# Substitutions in a nanobody designed against a DUF3567 protein

The target is a DUF3567 domain-containing protein from Pseudomonadota.

Target sequence: MNVLFNNPLLYVIDYPGHAALEILDKRNGRMGLLRGSTADRMRGEFSQFLTQEHDQEEFEDFIDSYEAILDHSVSRH

Starting nanobody, numbered sequentially along its chain: QVQLQESGGGLVQPGGSLRLSCIASGRTSSLKNMGWFRQVPGKERTFVSGIDLTSGSTYYVNSVKGRFTISRDRAKNTVYLQMNSLKPEDTAVYYCAADEENTPPKYWGQGTQVTVSS

The predicted pose of the binder on its target:
């Protein structure tokens, strides 16, 4: 696995060879797993998002756009 | 391999201030982010504030912006949370948390009680 991003709000893991991307929203402990072509699209969107600096509101808006995907509730304490 | 120890909690009146400290010990060079969560009995632990130890960037939940300030002392491996203009809604157990570059939040302190009441 490769960690694509890790800051106080967001943790993103890429699973090369499995066409999968895992996302943890650290604000609430929710996580989601993307597979297949959806994972490939999100990986591309995230890479593009990270080409520029963002403030906290922009990061939160990005995370919130994937809220339906983060419907698996997993507490990581 | 990292231990976190919080201090600075207590009882204060509304409008008062407290300063929380979290000392990290052990293999602290591997840490990427540190921060604070809080928990009210019967509810899940929720994010309060965090700091990216690499960039120095700071993050806050909306309900504390402008009132709380997170900071660090690299030499002491310590992160602080300055809490001003405290409200009864801030009453909770506050936990220090830390992660490594390749992990989700991994290390947690034991918690320190903050109580805001008249």
């Amino acid at each position: 696995m490769n960690v694509l991003f890790n800051n106080p709000l967001l943790y993103v893991i890429d699973y090369p060879g499995h066409a999968a991307l895992e996302i943890l929203d650290k604000r609430n402990g929710r996580m989601g797993l993307l597979r297949g072509s959806t994972a490939d699209r999100m990986r591309g969107e995230f890479s593009q998002f990270l080409t520029q600096e963002h403030d906290q509101e922009e990061f939160e808006d990005f995370i919130d756009s994937y809220e339906a995907i983060l419907d698996h509730s997993v507490s990581r304490h | 391999q990292v231990q976190l120890q919080e201090s600075g909690g207590g009882l204060v009146q509304p409008g008062g201030s407290l300063r929380l400290s979290c000392i990290a010990s052990g293999r602290t060079s591997s840490l990427k982010n540190m921060g604070w969560f809080r928990q009210v009995p019967g509810k899940e632990r929720t994010f309060v504030s965090g700091i990216d130890l690499t960039s120095g960037s700071t993050y806050y939940v909306n309900s504390v912006k402008g009132r709380f300030t997170i900071s660090r002392d690299r030499a002491k491996n310590t992160v602080y949370l300055q809490m001003n203009s405290l409200k009864p809604e801030d009453t909770a157990v506050y936990y220090c948390a830390a992660d490594e570059e390749n992990t989700p939040p991994k290390y947690w302190g034991q918690g320190t009680q903050v109580t805001v009441s008249s």

All structures and binding outcomes here are computed rather than measured, so they may be mistaken.

## Lys32→Thr, Glu101→Asp and Pro104→Tyr

In the starting nanobody, our parent sequence, CDR1's Lys32 hydrogen-bonds to the backbone of target Asn6. In CDR3, Glu101 bonds to that same residue through its own backbone, and Pro104 rests against target Tyr11. Does a variant with Thr32, Asp101 and Tyr104 outperform the parent sequence?

No, it is predicted to underperform and is set aside. Thr32 and Asp101 hydrogen-bond to target Asn6, and Asp101 adds a backbone bond to target Tyr11. Tyr104 lies against target Tyr11, Leu24 and Lys26, with a backbone bond to Arg76. These contacts do not explain the decline.

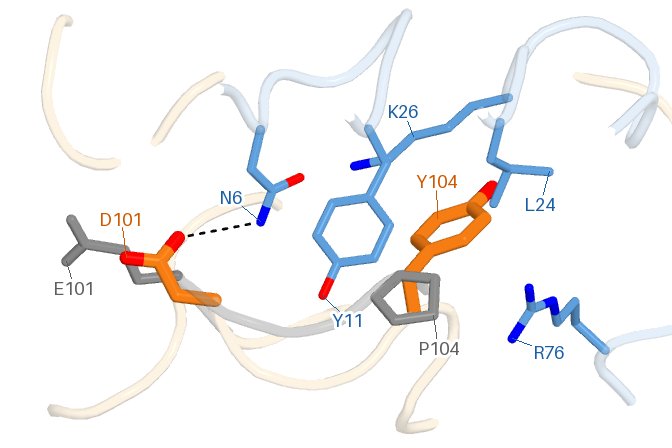
Pro104→Tyr and Glu101→Asp, with old side chains gray, new ones orange, and target Asn6, Tyr11, Leu24, Lys26 and Arg76 blue. In every panel, a dashed line is a polar contact in that particular model; the text follows the consensus of the predictions, so the two can differ.

## Glu101→Asp, Asn102→Val and Thr103→Asp

This stretch of CDR3 hydrogen-bonds through its backbone: Glu101 and Thr103 to target Asn6, and Asn102 to target Tyr11. Does rewriting it as Asp101, Val102 and Asp103 weaken or strengthen binding?

It weakens predicted binding. Those backbone bonds disappear, and the new residues only graze the target around Tyr11. The new side chains may favor a different loop shape, pulling the backbone out of reach.

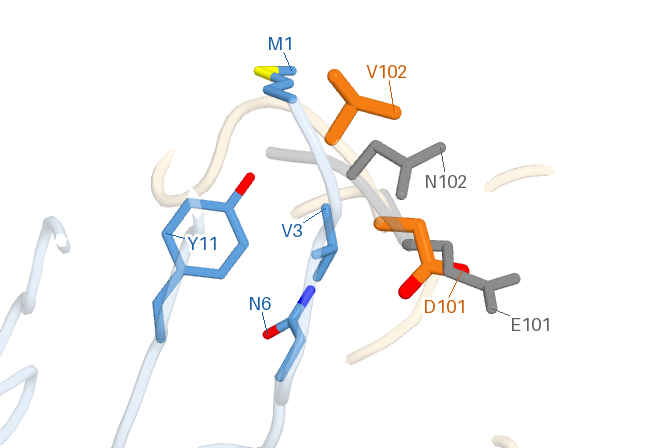
Asn102→Val and Glu101→Asp beside target Met1, Val3, Asn6 and Tyr11.

## Asp99→Pro

CDR3's Asp99 forms a salt bridge with target Lys26. Would you rate Asp99→Pro as helpful, harmful or neutral?

It is very harmful in the prediction, which yields no reliable bound structure. Proline has no charge to pair with the lysine and also restricts the backbone, and either could be responsible.

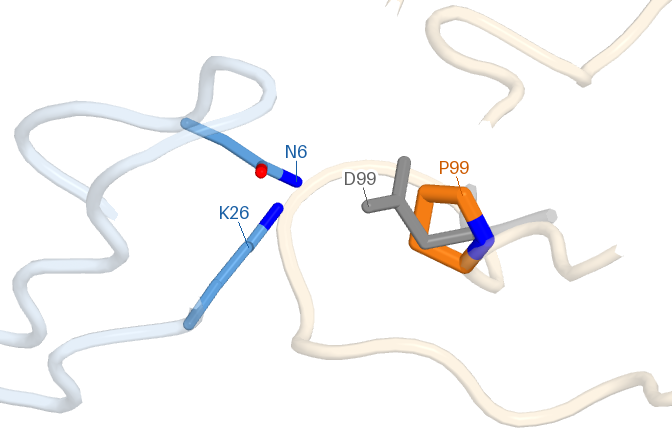
Asp99→Pro overlaid on the parent's pose, with target Asn6 and Lys26.

## Gly50→Asn

CDR2's Gly50 only brushes target Pro8. Does Gly50→Asn make the nanobody stickier?

No, it is predicted to be far less sticky, and its placement on the target becomes uncertain. Glycine may matter here for the room it leaves, which an asparagine side chain would take up.

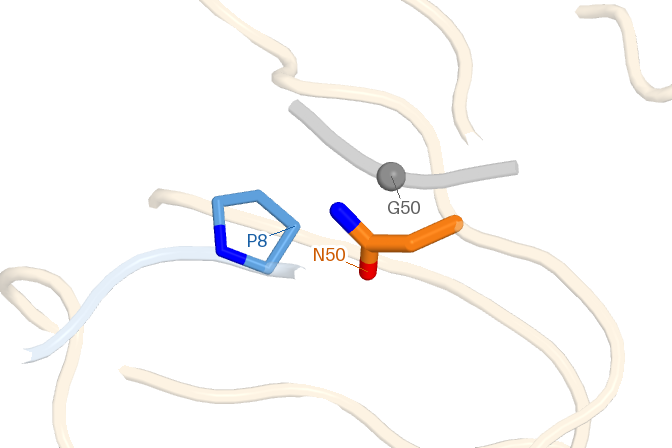
Gly50→Asn next to target Pro8.

## Asp99→Pro, Thr103→Val and Pro104→Gln

This round puts proline, valine and glutamine in place of three CDR3 residues: Asp99, paired with target Lys26; Thr103, backbone-bonded to target Asn6; and Pro104, resting on target Tyr11. Does it beat the parent sequence?

No, its computed binding falls far short, with no dependable pose. Asp99→Pro does similar damage alone, so we learn little about the other two substitutions.

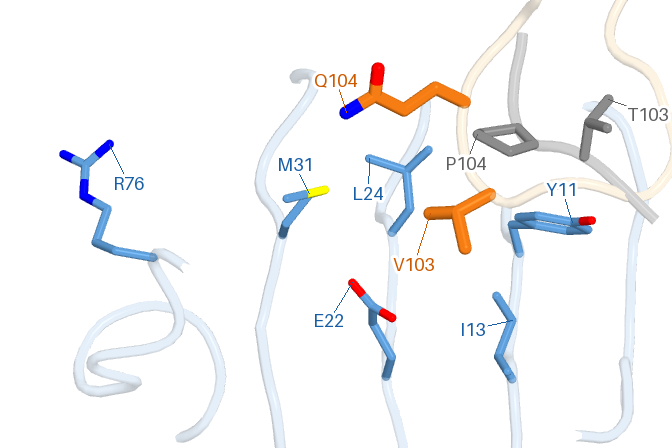
Pro104→Gln and Thr103→Val with target Tyr11, Ile13, Glu22, Leu24, Met31 and Arg76.

## Asp99→Gly

Asp99→Gly removes the binder side chain that pairs with target Lys26. Does binding weaken or strengthen?

Predicted binding weakens sharply, and the complex cannot be modelled with confidence. Flexible glycine fares like rigid proline, which suggests that the missing aspartate is the common problem.

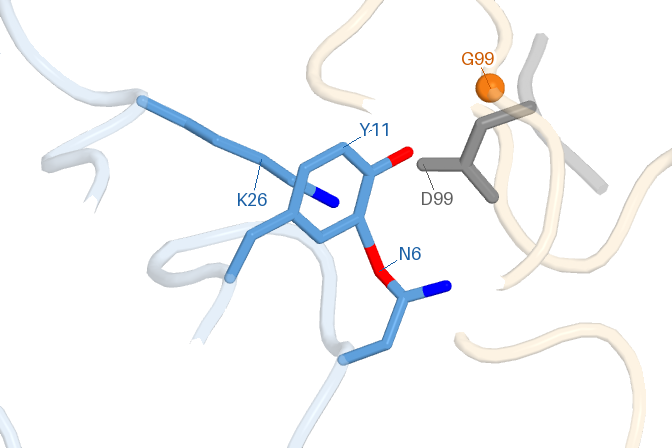
Asp99→Gly with target Asn6, Tyr11 and Lys26.

## Asp99→Leu

Asp99→Leu gives target Lys26 a hydrophobic neighbor in place of its charged partner. Does that help, hurt or change nothing?

It hurts predicted binding greatly, leaving no trustworthy contacts to inspect. Leucine branches much as aspartate does, so filling the space is apparently insufficient without the carboxylate.

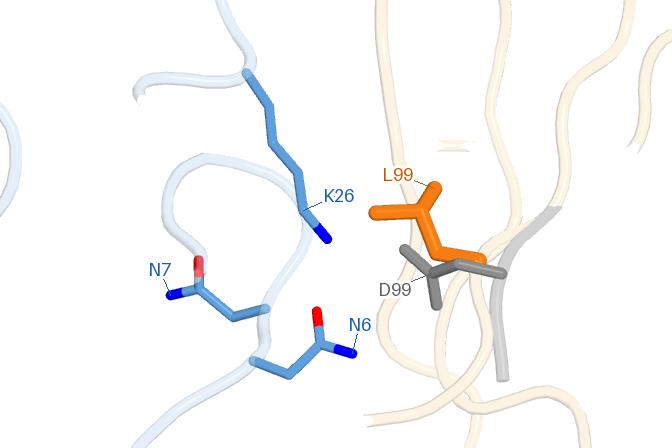
Asp99→Leu overlaid on the parent's pose, with target Asn6, Asn7 and Lys26.

## Asp52→Lys, Tyr59→Met and Glu101→Ser

In CDR2, Asp52 leans on target Pro8, while Tyr59 covers target Pro8, Leu9 and Gln56. CDR3's Glu101 makes its backbone bond to target Asn6. Is the nanobody stickier with Lys52, Met59 and Ser101?

No, it is expected to be much less sticky, and no convincing pose emerges. Reversing a charge and removing an aromatic ring beside target Pro8 could both be costly, but this round cannot separate the substitutions.

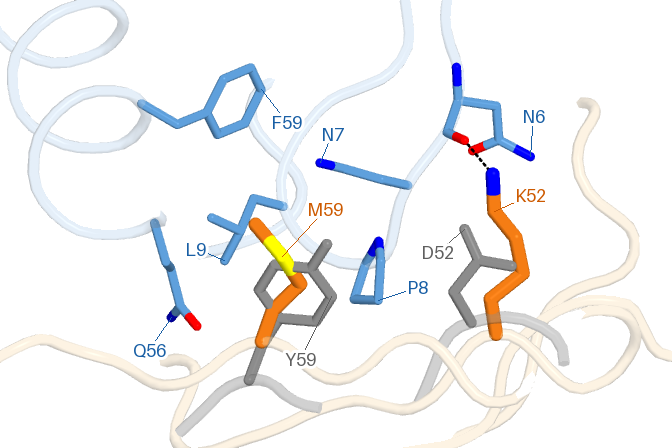
Tyr59→Met and Asp52→Lys with target Asn6, Asn7, Pro8, Leu9, Gln56 and Phe59.

## Tyr59→Phe, Asp99→Glu and Pro105→Thr

Binder Tyr59 lies against target Pro8, Leu9 and Gln56, while binder Asp99 and Pro105 both engage target Lys26. Do Phe59, Glu99 and Thr105 together outperform the parent sequence?

No, the modelled variant underperforms. Phe59 keeps the ring's contacts, and Glu99 retains the salt bridge while also nestling against the lysine, but Thr105 has no lasting contact. Keeping an acid at 99 may be why the loss is milder than with the earlier replacements there, though any of the three substitutions could cause it.

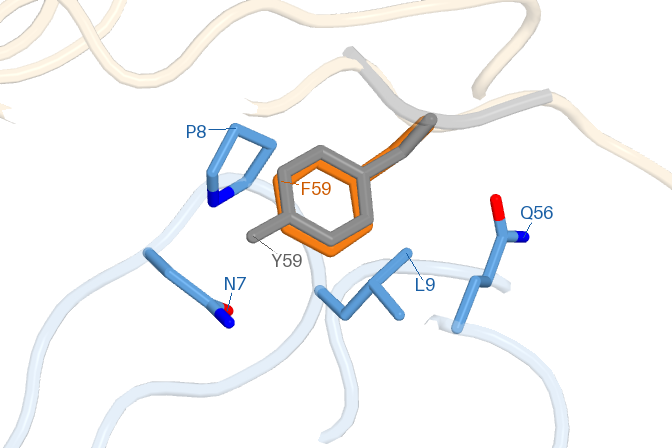
Tyr59→Phe with target Asn7, Pro8, Leu9 and Gln56.

## Tyr59→Leu, Asp99→Ile and Glu100→Ala

Leucine replaces the binder's Tyr59 ring over target Pro8, Leu9 and Gln56, and isoleucine replaces Asp99 opposite target Lys26. Alanine replaces Glu100, whose backbone bonds to target Asn6. Is binding weaker or stronger?

It is predicted to be far weaker, with an uncertain binding mode. Losing the acid at 99 is probably enough to account for this, although the other substitutions may contribute.

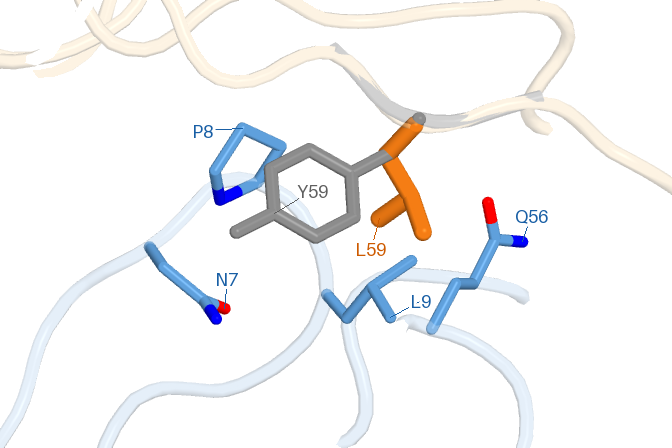
Tyr59→Leu overlaid on the parent's pose, with target Asn7, Pro8, Leu9 and Gln56.

## Asn33→Asp, Gly50→Asn and Thr103→Leu

CDR1's Asn33 hydrogen-bonds to target Asn6 and sits against Asn7 and Pro8. Binder Gly50 skims that proline, and Thr103's backbone bonds to target Asn6. How would you rate Asp33, Asn50 and Leu103 together: helpful, harmful or neutral?

They are very harmful to computed binding, and no pose is reliable. Gly50→Asn causes a large loss alone, so the effects of its companions stay hidden.

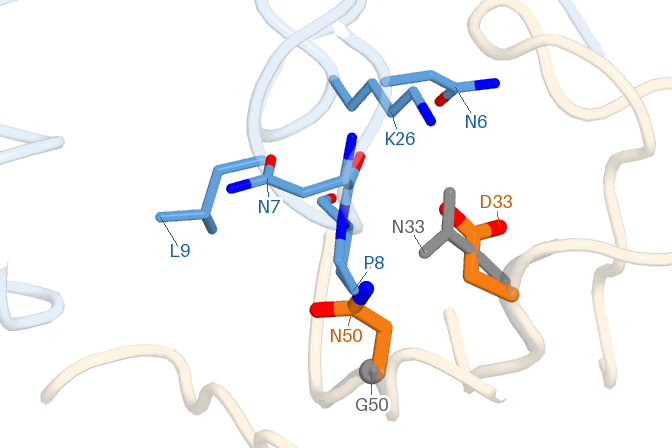
Asn33→Asp and Gly50→Asn overlaid on the parent's pose, with target Asn6, Asn7, Pro8, Leu9 and Lys26.

## Lys32→Tyr, Tyr59→Leu and Asp99→Ser

Binder Lys32 bonds to target Asn6's backbone, Tyr59 covers the patch around target Pro8, and Asp99 pairs with target Lys26. Do Tyr32, Leu59 and Ser99 make a stickier binder?

No, the prediction is a far less sticky one that cannot be confidently placed. Serine is polar but cannot form a salt bridge, a plausible cause that this round does not isolate.

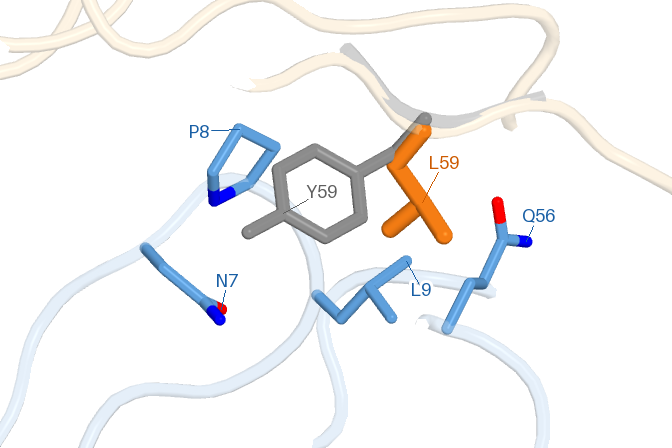
Tyr59→Leu overlaid on the parent's pose, beside target Asn7, Pro8, Leu9 and Gln56.

## Gly50→Trp, Asn102→Leu and Thr103→Leu

Tryptophan replaces binder Gly50 near target Pro8. Leucines replace Asn102 and Thr103, whose backbones bond to target Tyr11 and Asn6 respectively. Does this variant outdo the parent sequence?

No, it is predicted to do far worse, without a credible bound structure. Tryptophan, like asparagine, may overcrowd position 50, though the leucines could also disturb CDR3. The starting design remains the parent sequence.

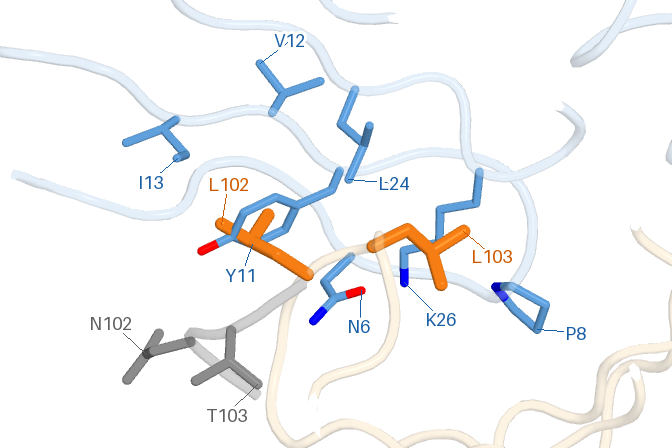
Thr103→Leu and Asn102→Leu overlaid on the parent's pose, with target residues including Asn6, Tyr11, Ile13 and Lys26.

## Glu101→Gln, Pro105→Tyr and Lys106→Tyr

In CDR3, Glu101 bonds through its backbone to target Asn6, Pro105 rests on target Lys26, and Lys106 has no consistent partner. Do Gln101, Tyr105 and Tyr106 weaken or strengthen binding?

They strengthen predicted binding, and this variant becomes the parent sequence. Gln101 keeps the backbone bond, Tyr105 makes no stable contact, and Tyr106 just grazes target His77. The contacts do not explain the gain, and no single substitution can take the credit.

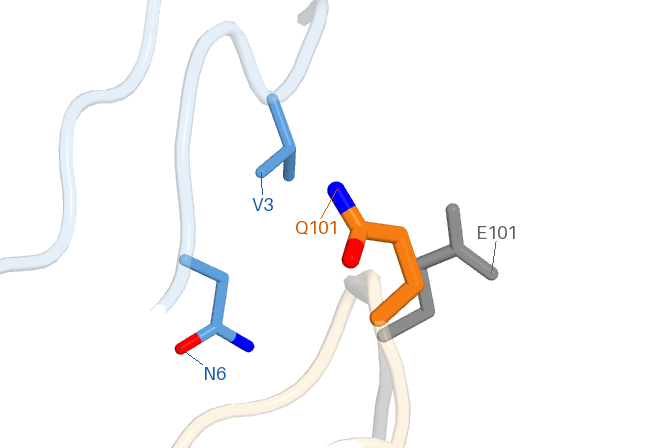
Glu101→Gln with target Val3 and Asn6.

## Gly50→Asn, Asp99→Lys and Tyr105→Phe

In the new parent sequence, Gly50 brushes target Pro8, Asp99 pairs with target Lys26, and Tyr105 lacks a regular contact. Do Asn50, Lys99 and Phe105 help, hurt or make no difference?

They hurt severely in the prediction, leaving the pose unresolved, and are dropped. Lys99 would probably repel target Lys26, and Gly50→Asn is already costly alone in the starting design. Phe105's effect cannot be judged.

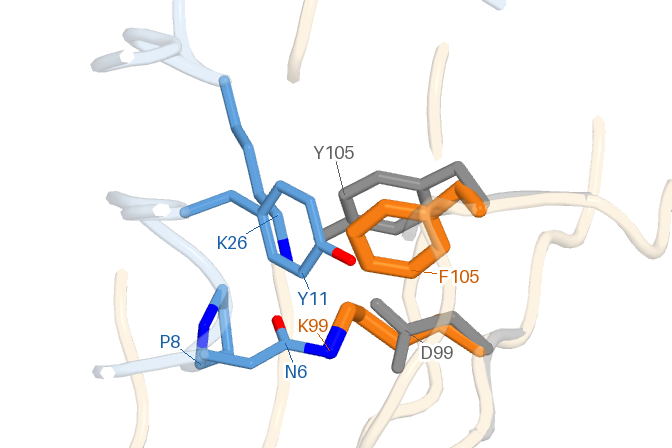
Asp99→Lys and Tyr105→Phe overlaid on the parent's pose, with target Asn6, Pro8, Tyr11 and Lys26.

## Thr103→Val

In this parent sequence, Thr103 only lightly touches target Tyr11. Thr103→Val swaps its hydroxyl for a methyl group while keeping the branched shape. Does that make the nanobody stickier?

Yes, it is predicted to be stickier, and Val103 joins the parent sequence. The valine merely skims target Val3 and Tyr11, but nearby contacts change. Binder Asp99 now hydrogen-bonds to and presses against target Tyr11, and Pro104 reaches target Met1, while Asn102 loses its backbone bond to target Tyr11. Valine may therefore act by resettling the loop. Its earlier appearance was alongside Asp99→Pro, which would likely mask any benefit.

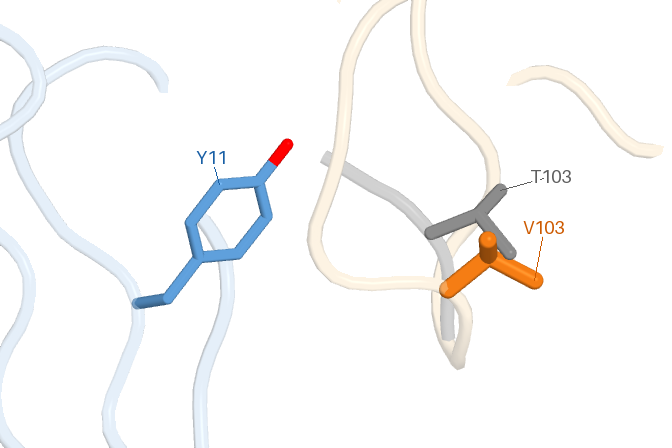
Thr103→Val beside target Tyr11.

## Asn33→Glu

Binder Asn33 still hydrogen-bonds to target Asn6 and fits against Asn7 and Pro8. Does the Asn33→Glu variant outperform the parent sequence?

No, it underperforms by a wide predicted margin, gives no dependable pose and is discarded. Both acids tried here appear in much poorer variants, suggesting that this site prefers a neutral amide. Only glutamate is tested alone, however, and its extra length may also matter.

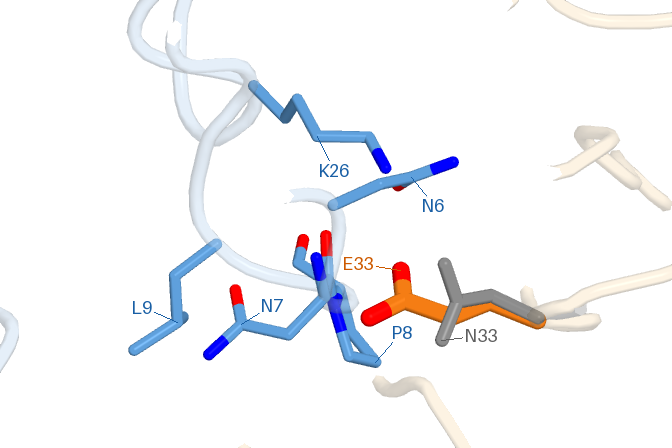
Asn33→Glu overlaid on the parent's pose, with target Asn6, Asn7, Pro8, Leu9 and Lys26.

## The resulting design and what the predictions favor

The best design carries Glu101→Gln, Thr103→Val, Pro105→Tyr and Lys106→Tyr. It is predicted to bind far better than the starting nanobody, with a confidently modelled interface.

Final sequence: QVQLQESGGGLVQPGGSLRLSCIASGRTSSLKNMGWFRQVPGKERTFVSGIDLTSGSTYYVNSVKGRFTISRDRAKNTVYLQMNSLKPEDTAVYYCAADEQNVPYYYWGQGTQVTVSS

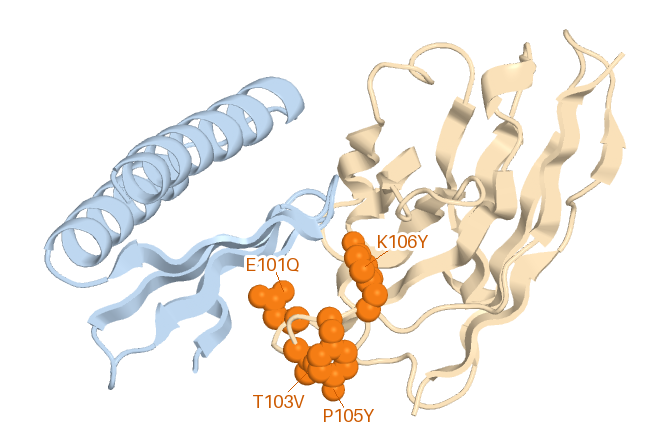
The final complex, with the target pale blue, the binder pale orange and side chains that differ from the start as orange spheres.

The predictions most clearly favor an acid at binder position 99, facing target Lys26. In the final model, Asp99 also hydrogen-bonds to target Asn6 and Tyr11. Glutamate preserves the salt bridge, though in a poorer variant, and every variant without an acid there fares far worse.

Around the target's Asn6 to Leu9 stretch, they favor keeping the binder's neutral Asn33 and tiny Gly50. An aromatic ring at binder position 59 seems suited to target Pro8, Leu9 and Gln56, although that position is never changed alone. Binder Lys32 bonds to target Asn6's backbone. Two untested framework residues also contribute contacts: Phe47 to target Leu9 and Arg27, and Tyr60 to target Gln56.

In CDR3, the favored design holds target Asn6 through the backbones of Glu100 and Gln101, and valine is preferred over threonine at 103. Pro104 lies against target Met1, Val3, Tyr11 and Ile13. In this final model, Tyr105 makes a backbone bond to target Tyr11 and Tyr106 rests on target Lys26, though their separate contributions are unknown. The predictions argue against removing the acid at 99, enlarging position 50, placing glutamate at 33, or rewriting CDR3 in ways that loosen its backbone hold on the target.